Variants of a nanobody against a YhcH/YjgK/YiaL family protein

The target is a YhcH/YjgK/YiaL family protein from a Lachnospiraceae bacterium, and the chain used here may be only one domain of it.

Target sequence: MILDQIGNLSQYKDGSRLQQAITFIQTHDISRLPIGITKIDGERLFCNIQEYDSKHLEEVRGEAHQKYIDLQCILLGEEKIGYCPLDQAGSAVEADPEKDIWFYRNPSATELLLRTGMFVVFYPQDVHAPCQMLDQPARVKKAVFKILI

The binder is a nanobody, a single antibody domain that meets its target mainly through three loops, CDR1, CDR2 and CDR3. Residues are numbered sequentially along each chain, not by an antibody scheme.

Starting nanobody: QVQLVESGGGLVQAGGSLRLSCAASERISSFWEIGWFRQAPGKEREFVAAIDWYRDLTDYADSVKGRFTISRDNNKNTISLQMNSLKPEDTAVYYCAAVYYDRTSLLRGDVDHWGQGTQVTVSS

The site on the target mixes greasy and charged residues. Target Ile35, Ile37 and Phe46 offer hydrophobic surface, while Lys39, Glu43, Glu63, Glu94, Lys99 and Lys146 supply charge. In the starting model, binder Trp32 and Trp53 cover the hydrophobic part. Binder Glu33 and Asp59 both form salt bridges with target Lys99. In CDR3, binder Asp102 pairs with target Lys146, Arg103 with Glu63 and Arg108 with Glu94, while Tyr100 and Tyr101 add packing and hydrogen bonds.

All of this is computed, not measured: a model predicts each structure, and each effect comes from comparing how that model rates the interfaces. Whether any of these designs binds in reality is unknown. Each variant is built on the working design, meaning the best one so far, and replaces it only if it is predicted to be better.

1. E33D is worth a look, because it is predicted to impair binding to the target severely. The mutation is in CDR1, where binder Glu33 forms a salt bridge with target Lys99. Aspartate keeps the negative charge but is one carbon shorter, and the model does not place it reliably, so the salt bridge can no longer be counted on. A likely reason is that the shorter side chain reaches Lys99 less well. The working design keeps Glu33.

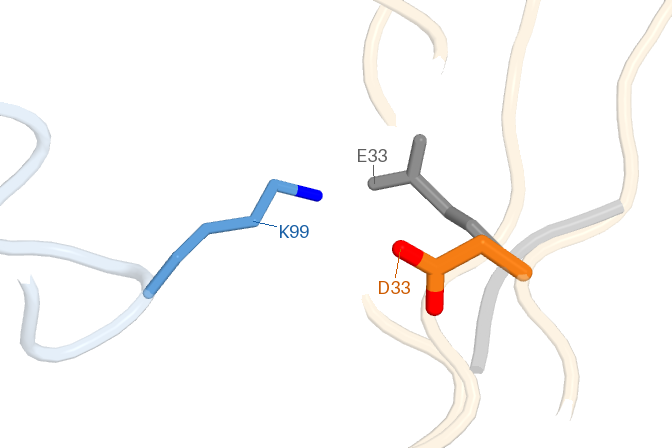
Close-up of E33D laid onto the earlier design's pose, with the old side chain in gray, the new one in orange and target Lys99 in blue. Only one of the repeated predictions is pictured each time, with dashes for its possible hydrogen bonds; the text goes by what most predictions agree on, which may be fewer bonds.

2. Against the working design, the S30R variant wins on predicted affinity, and by a large margin. Binder Ser30, in CDR1, offers only a backbone hydrogen bond to target Ile37. In the new model Arg30 lies against target Ile35, and neighboring Ser29 takes over the backbone bond to Ile37. Binder Tyr100 gives up its packing on Ile35, while Leu57 gains contact with Lys99 and Arg108 gains a salt bridge with Asp96. The gain may come partly from the longer side chain, which covers target surface that serine cannot. S30R is carried forward.

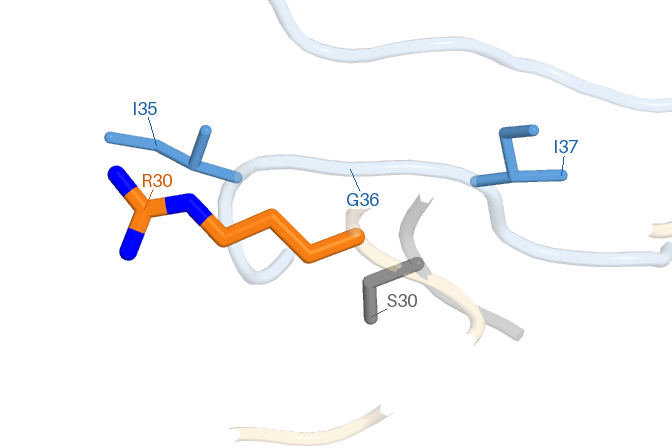
Close-up of S30R beside target Ile35, Gly36 and Ile37.

3. In the variant that pairs R30Q with R103N, the predicted bond with the target is weaker than in the working design. In CDR1, Gln30 shifts its packing from target Ile35 to Pro34 and restores the backbone bond to Ile37 at position 30, as the one from Ser29 disappears. In CDR3, Arg103 has a salt bridge with target Glu63 but also sits near the like-charged Lys142. Asn103 keeps a hydrogen bond to Glu63 and some packing on it. Both mutations remove a positive charge, which may matter near Glu63, but the pair cannot say which change is responsible. The working design is unchanged.

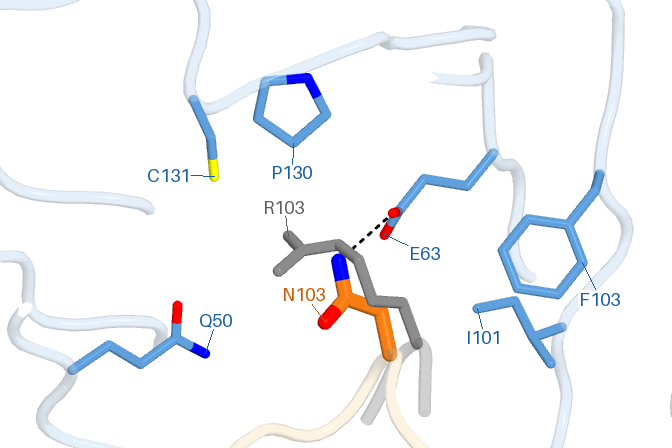
Close-up of R103N, with target Gln50, Glu63, Ile101, Phe103, Pro130 and Cys131.

4. All told, the variant that combines R27G and R103L is predicted to bind the target much more weakly. Binder Arg27 packs on target Pro34, and glycine, with no side chain, makes no lasting contact there. Leu103 still packs on target Glu63 but cannot form a salt bridge or a hydrogen bond with it. Arg30 partly compensates with packing on Pro34 and new hydrogen bonds to Ile35 and Ile37. An uncharged, greasy side chain is probably a poor partner for Glu63, though the loss of Arg27 may count as well. Neither mutation is kept.

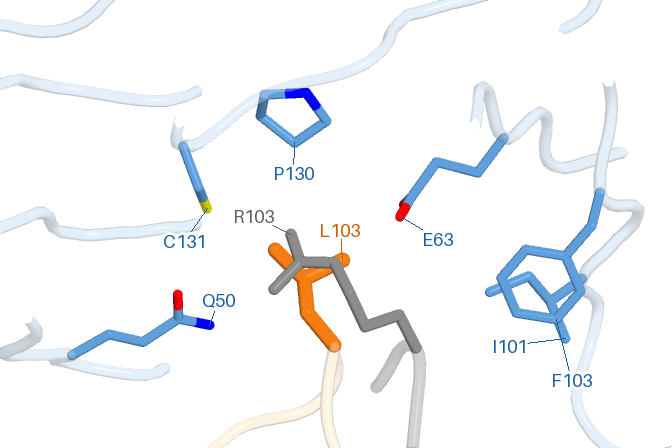
Close-up of R103L, with target Gln50, Glu63, Ile101, Phe103, Pro130 and Cys131.

5. For the R103Y variant, we'd expect binding to be much weaker than the working design's. This time position 103 changes alone. Arginine has its salt bridge with target Glu63, with Lys142 close by as an unfavorable neighbor. Tyrosine is large, aromatic and uncharged, and the model cannot settle on a position for it, so any new contacts are unknown. The loss of charge pairing with Glu63 is a plausible part of the cost. Arg103 stays.

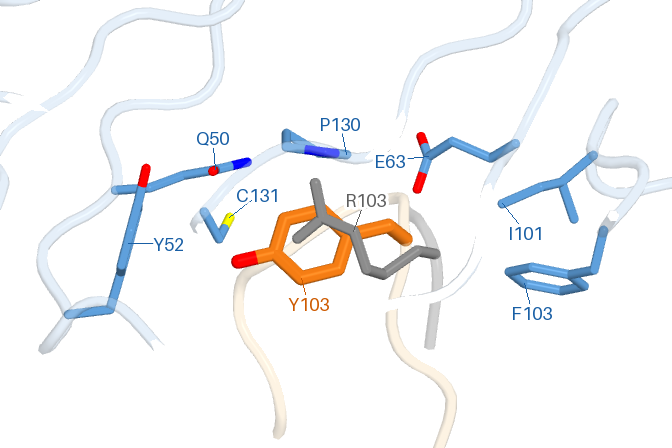
Close-up of R103Y, with target Gln50, Tyr52, Glu63, Ile101, Phe103, Pro130 and Cys131.

6. Looking at Y54L, the predicted binding verdict is neutral. Binder Tyr54, in CDR2, packs on target Glu43 and Phe46, and leucine packs on the same two residues. Nearby, Arg55 loses its hydrogen bond to the backbone of target Glu98, and Leu57 loses its contact with Lys99. Leucine is hydrophobic enough to stand in for the tyrosine ring here, which may be why so little changes. A tie does not replace the working design, so Tyr54 remains.

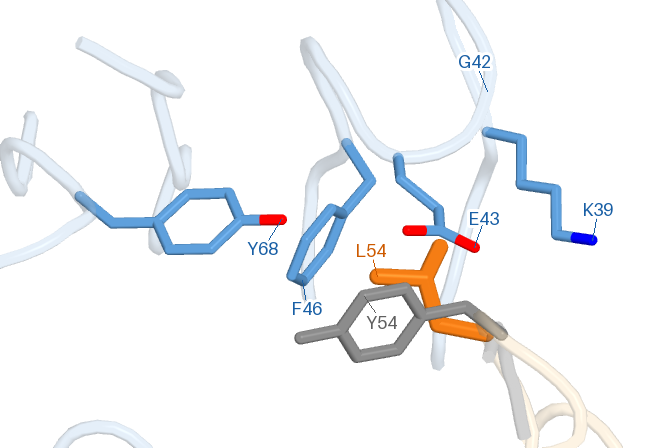
Close-up of Y54L, with target Lys39, Gly42, Glu43, Phe46 and Tyr68.

7. W53D is worth a look, because it is predicted to impair binding to the target. Binder Trp53 sits in CDR2 and packs on target Ile37 and Lys39. Aspartate trades that packing for a salt bridge and a backbone hydrogen bond, both with Lys39. Around it, Arg30 gains packing on Pro34, and Tyr100 regains contact with Ile35. These gains do not make up the difference, perhaps because a small charged side chain cannot replace the broad hydrophobic surface of tryptophan next to Ile37. Trp53 is retained.

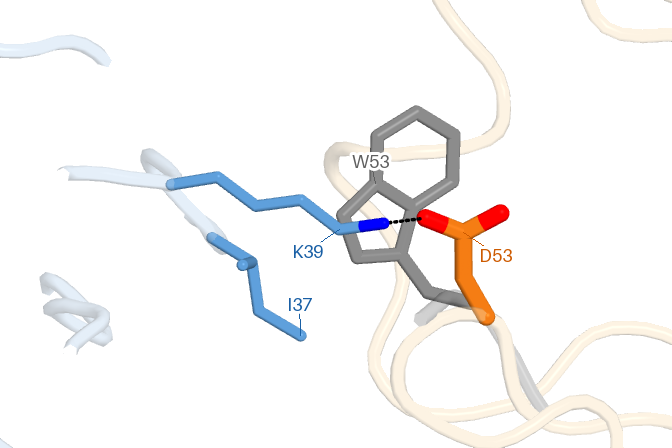
Close-up of W53D beside target Ile37 and Lys39.

8. Against the working design, the R55H variant loses on predicted affinity. Binder Arg55, in CDR2, packs on target Glu43 and hydrogen-bonds to the backbone of Glu98, despite having the like-charged Lys67 nearby. Histidine makes only slight contact with Glu43, and the bond to Glu98 is gone. Trp53 picks up packing on Phe46, but Tyr54 loses its own contact there. Histidine is shorter than arginine and usually carries less positive charge, which probably suits it less to a spot beside Glu43. Arg55 stays in the working design.

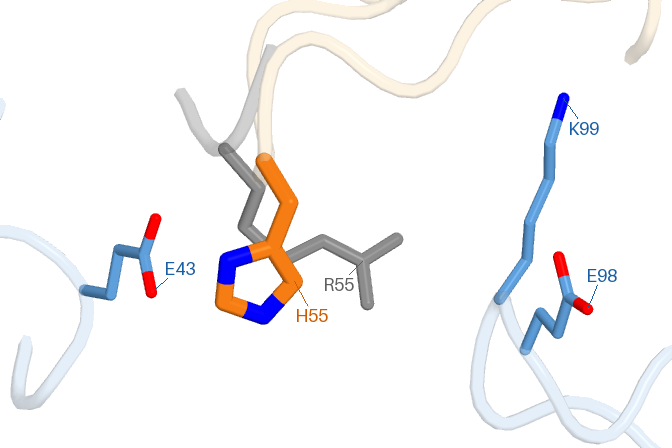
Close-up of R55H, with target Glu43, Glu98 and Lys99.

9. In the S105P variant, the predicted bond with the target is much weaker than in the working design. Binder Ser105, in CDR3, has only light contact with target Asp96 and Lys99, and proline keeps a little of the latter. The larger change is that the whole binding pose moves. Ser29 loses its backbone bond to Ile37, Arg55 its packing on Glu43, and Leu57 its packing on Lys99. Proline's ring restricts the backbone, so the mutation may act through the shape of the loop more than through direct contact. Ser105 is kept.

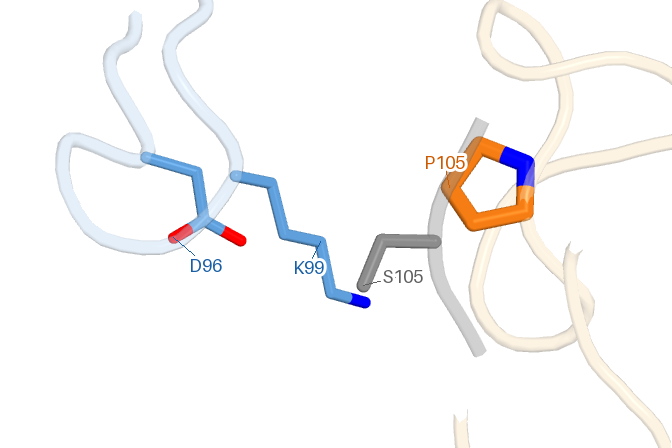
Close-up of S105P beside target Asp96 and Lys99.

10. All told, the variant that joins Y54S to R103F is predicted to bind the target far more weakly. Binder Tyr54 packs on target Glu43 and Phe46, and Arg103 forms its salt bridge with Glu63. The model gives no trustworthy placement for either Ser54 or Phe103. Serine is too small to replace the tyrosine's packing, and phenylalanine has no charge to offer Glu63, so either could plausibly contribute. The pair does not separate them. The working design keeps both original residues.

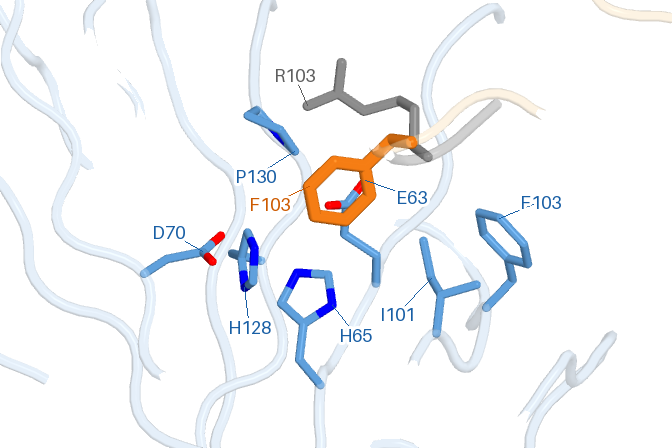
Close-up of R103F laid onto the earlier design's pose, with target Glu63, His65, Asp70, Ile101, Phe103, His128 and Pro130.

11. For the variant that couples D52N with R103N, we'd expect binding to be stronger than the working design's. Binder Asp52, in CDR2, has no steady contact with the target, whereas Asn52 packs on Lys99. Asn103 exchanges the salt bridge with Glu63 for a hydrogen bond and packing, and it no longer puts a positive charge near Lys142. The pose shifts too: Arg30 gains packing on Pro34 and a backbone bond to Ile37, while Arg55 loses its bond to Glu98. Relief from the repulsion near Lys142 may help, but the two mutations are not separated. R103N also appeared in a weaker pair with R30Q, so its effect depends on its company. Both mutations are carried forward.

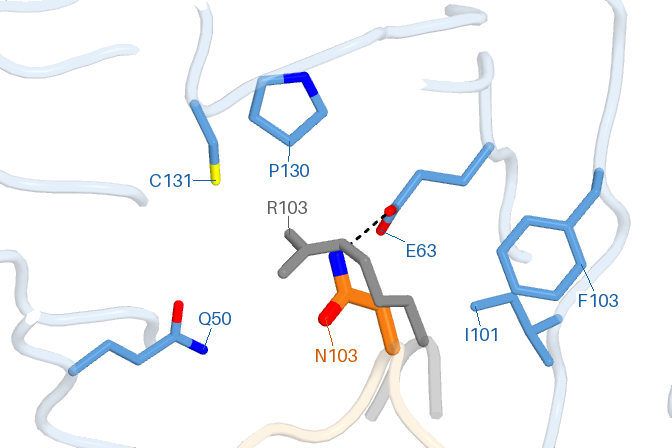
Close-up of R103N, with target Gln50, Glu63, Ile101, Phe103, Pro130 and Cys131.

12. Looking at F31Y together with R55N, the predicted binding verdict is strongly unfavorable. Binder Phe31, in CDR1, has slight contact with target Ile37. Arg55 now shows only its unfavorable closeness to Lys67. Neither Tyr31 nor Asn55 is placed with any certainty. Removing a positive charge near Lys67 might have been expected to help, so the contacts do not explain the loss. The working design keeps Phe31 and Arg55.

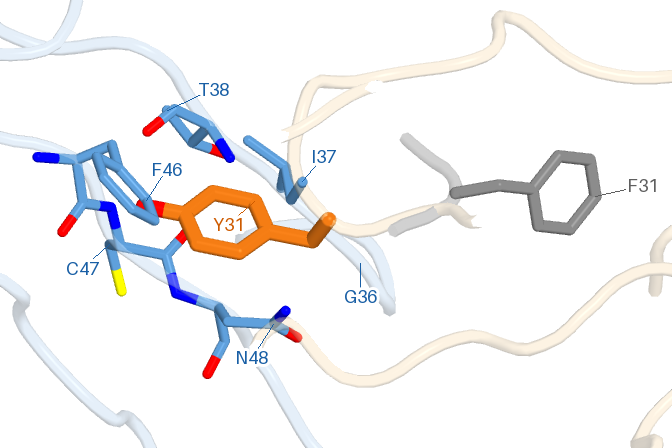
Close-up of F31Y laid onto the earlier design's pose, with target Gly36, Ile37, Thr38, Phe46, Cys47 and Asn48.

13. Y54L is worth a look, because it is now predicted to improve binding to the target. In the current working design, binder Tyr54 packs on target Glu43 and Tyr68, and Leu54 packs on Glu43 and Lys99 instead. Trp53 gains contact with Glu43. Arg55 gains a backbone hydrogen bond to Glu43, and its side chain bonds to the backbone of Glu98 again. The only listed loss is Leu57's packing on Lys99. The same mutation tied earlier, so the benefit seems to depend on the changed surroundings, perhaps through these neighboring contacts. Y54L is carried forward.

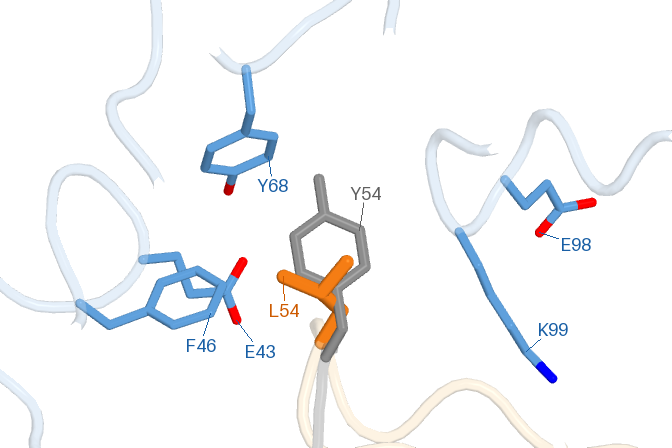
Close-up of Y54L, with target Glu43, Phe46, Tyr68, Glu98 and Lys99.

14. Against the working design, the D59Q variant ties on predicted affinity. Binder Asp59, in CDR2, forms a salt bridge with target Lys99, and glutamine replaces it with a hydrogen bond to the same lysine. Glutamine is neutral but still polar, which may be enough here, since Glu33 also pairs with Lys99 in the working design. Asp59 stays, as a tie changes nothing.

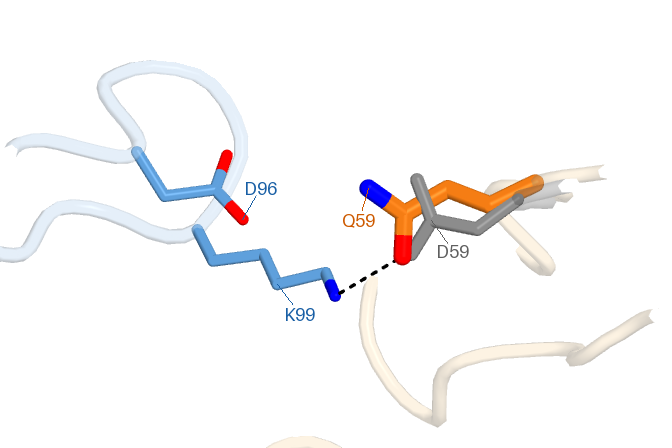
Close-up of D59Q beside target Asp96 and Lys99.

15. In the L57V variant, the predicted bond with the target is about as strong as in the working design. Binder Leu57, in CDR2, packs on target Glu98. Valine does the same and also touches Lys99, while Leu54 gains packing on Tyr68. Both side chains are hydrophobic and similar in size, so a small effect is unsurprising. Leu57 is retained.

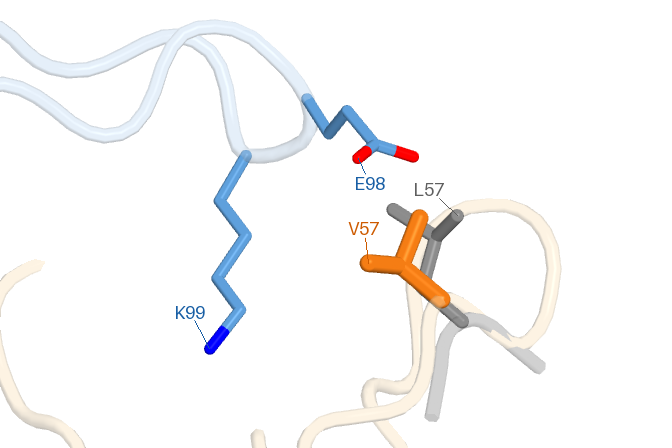
Close-up of L57V beside target Glu98 and Lys99.

16. All told, the variant that unites S105L and R108K is predicted to bind the target much more weakly. Leu105 has only faint contact with target Asp96 and Lys99, little more than Ser105 had. Binder Arg108 packs on Phe103 and sits near the like-charged Arg61, whereas Lys108 packs on Glu94 and forms a salt bridge with it. On paper these contacts look no poorer, so they do not explain the result, and the pair leaves open which mutation is at fault. The working design keeps Ser105 and Arg108.

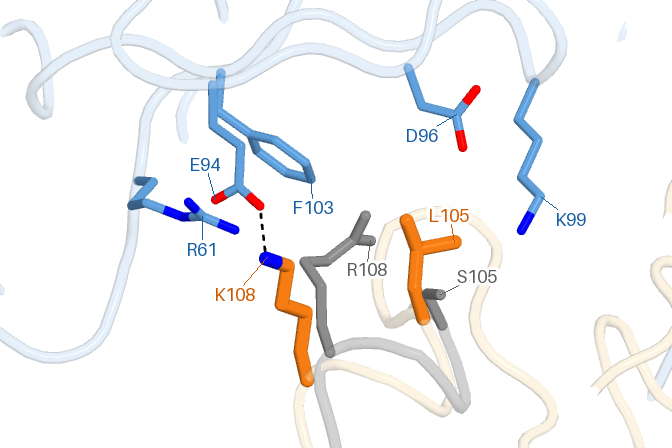
Close-up of R108K and S105L, with target Arg61, Glu94, Asp96, Lys99 and Phe103.

The best design overall is therefore the one carrying S30R, D52N, Y54L and R103N, and it is predicted to bind far more strongly than the starting nanobody.

Final nanobody: QVQLVESGGGLVQAGGSLRLSCAASERISRFWEIGWFRQAPGKEREFVAAINWLRDLTDYADSVKGRFTISRDNNKNTISLQMNSLKPEDTAVYYCAAVYYDNTSLLRGDVDHWGQGTQVTVSS

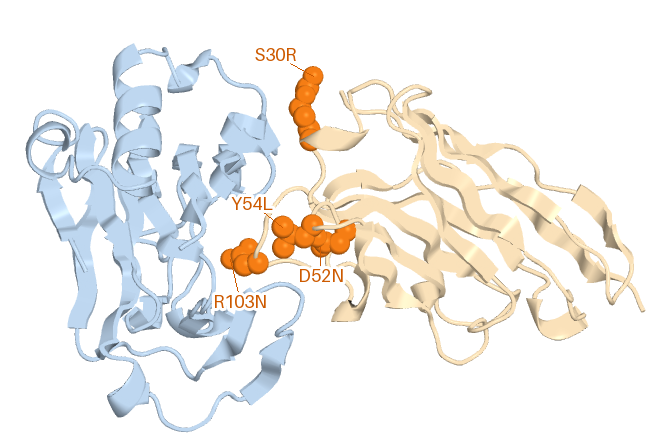
The whole final complex, with the target in pale blue, the binder in pale orange and the side chains that differ from the start shown as orange spheres.

What does this target want from a binder? The predictions favor a negative side chain of the right length facing target Lys99. Glutamate at binder position 33 fills that role, and even aspartate is costly there. Position 59 is more forgiving, since aspartate and glutamine come out even.

Near target Ile37, the predictions favor a broad aromatic side chain at position 53, and a new salt bridge with Lys39 does not make up for losing it. Arginine at position 30 is strongly preferred to serine. Glutamine there appeared only in a losing pair, so its own cost is uncertain. At position 54, leucine is at least as good as tyrosine, and better once Asn52 and Asn103 are present. Position 57 accepts either leucine or valine.

Position 55 favors arginine, which can serve both target Glu43 and the backbone of Glu98. Histidine is worse, and asparagine was seen only in a losing pair. Position 103, facing target Glu63, calls for a polar side chain. Asparagine belongs to the best design, though its share of the gain is unproven. Tyrosine is clearly unfavorable, and leucine and phenylalanine occurred only in losing pairs.

Finally, the predictions advise leaving Ser105 alone: proline is costly there, and leucine came with a heavy loss in a pair. Arg108 is best kept too, although lysine was never tested by itself. Binder Trp32, Tyr100, Tyr101 and Asp102 also line the final interface, but none was varied, so their importance is inferred from contacts alone.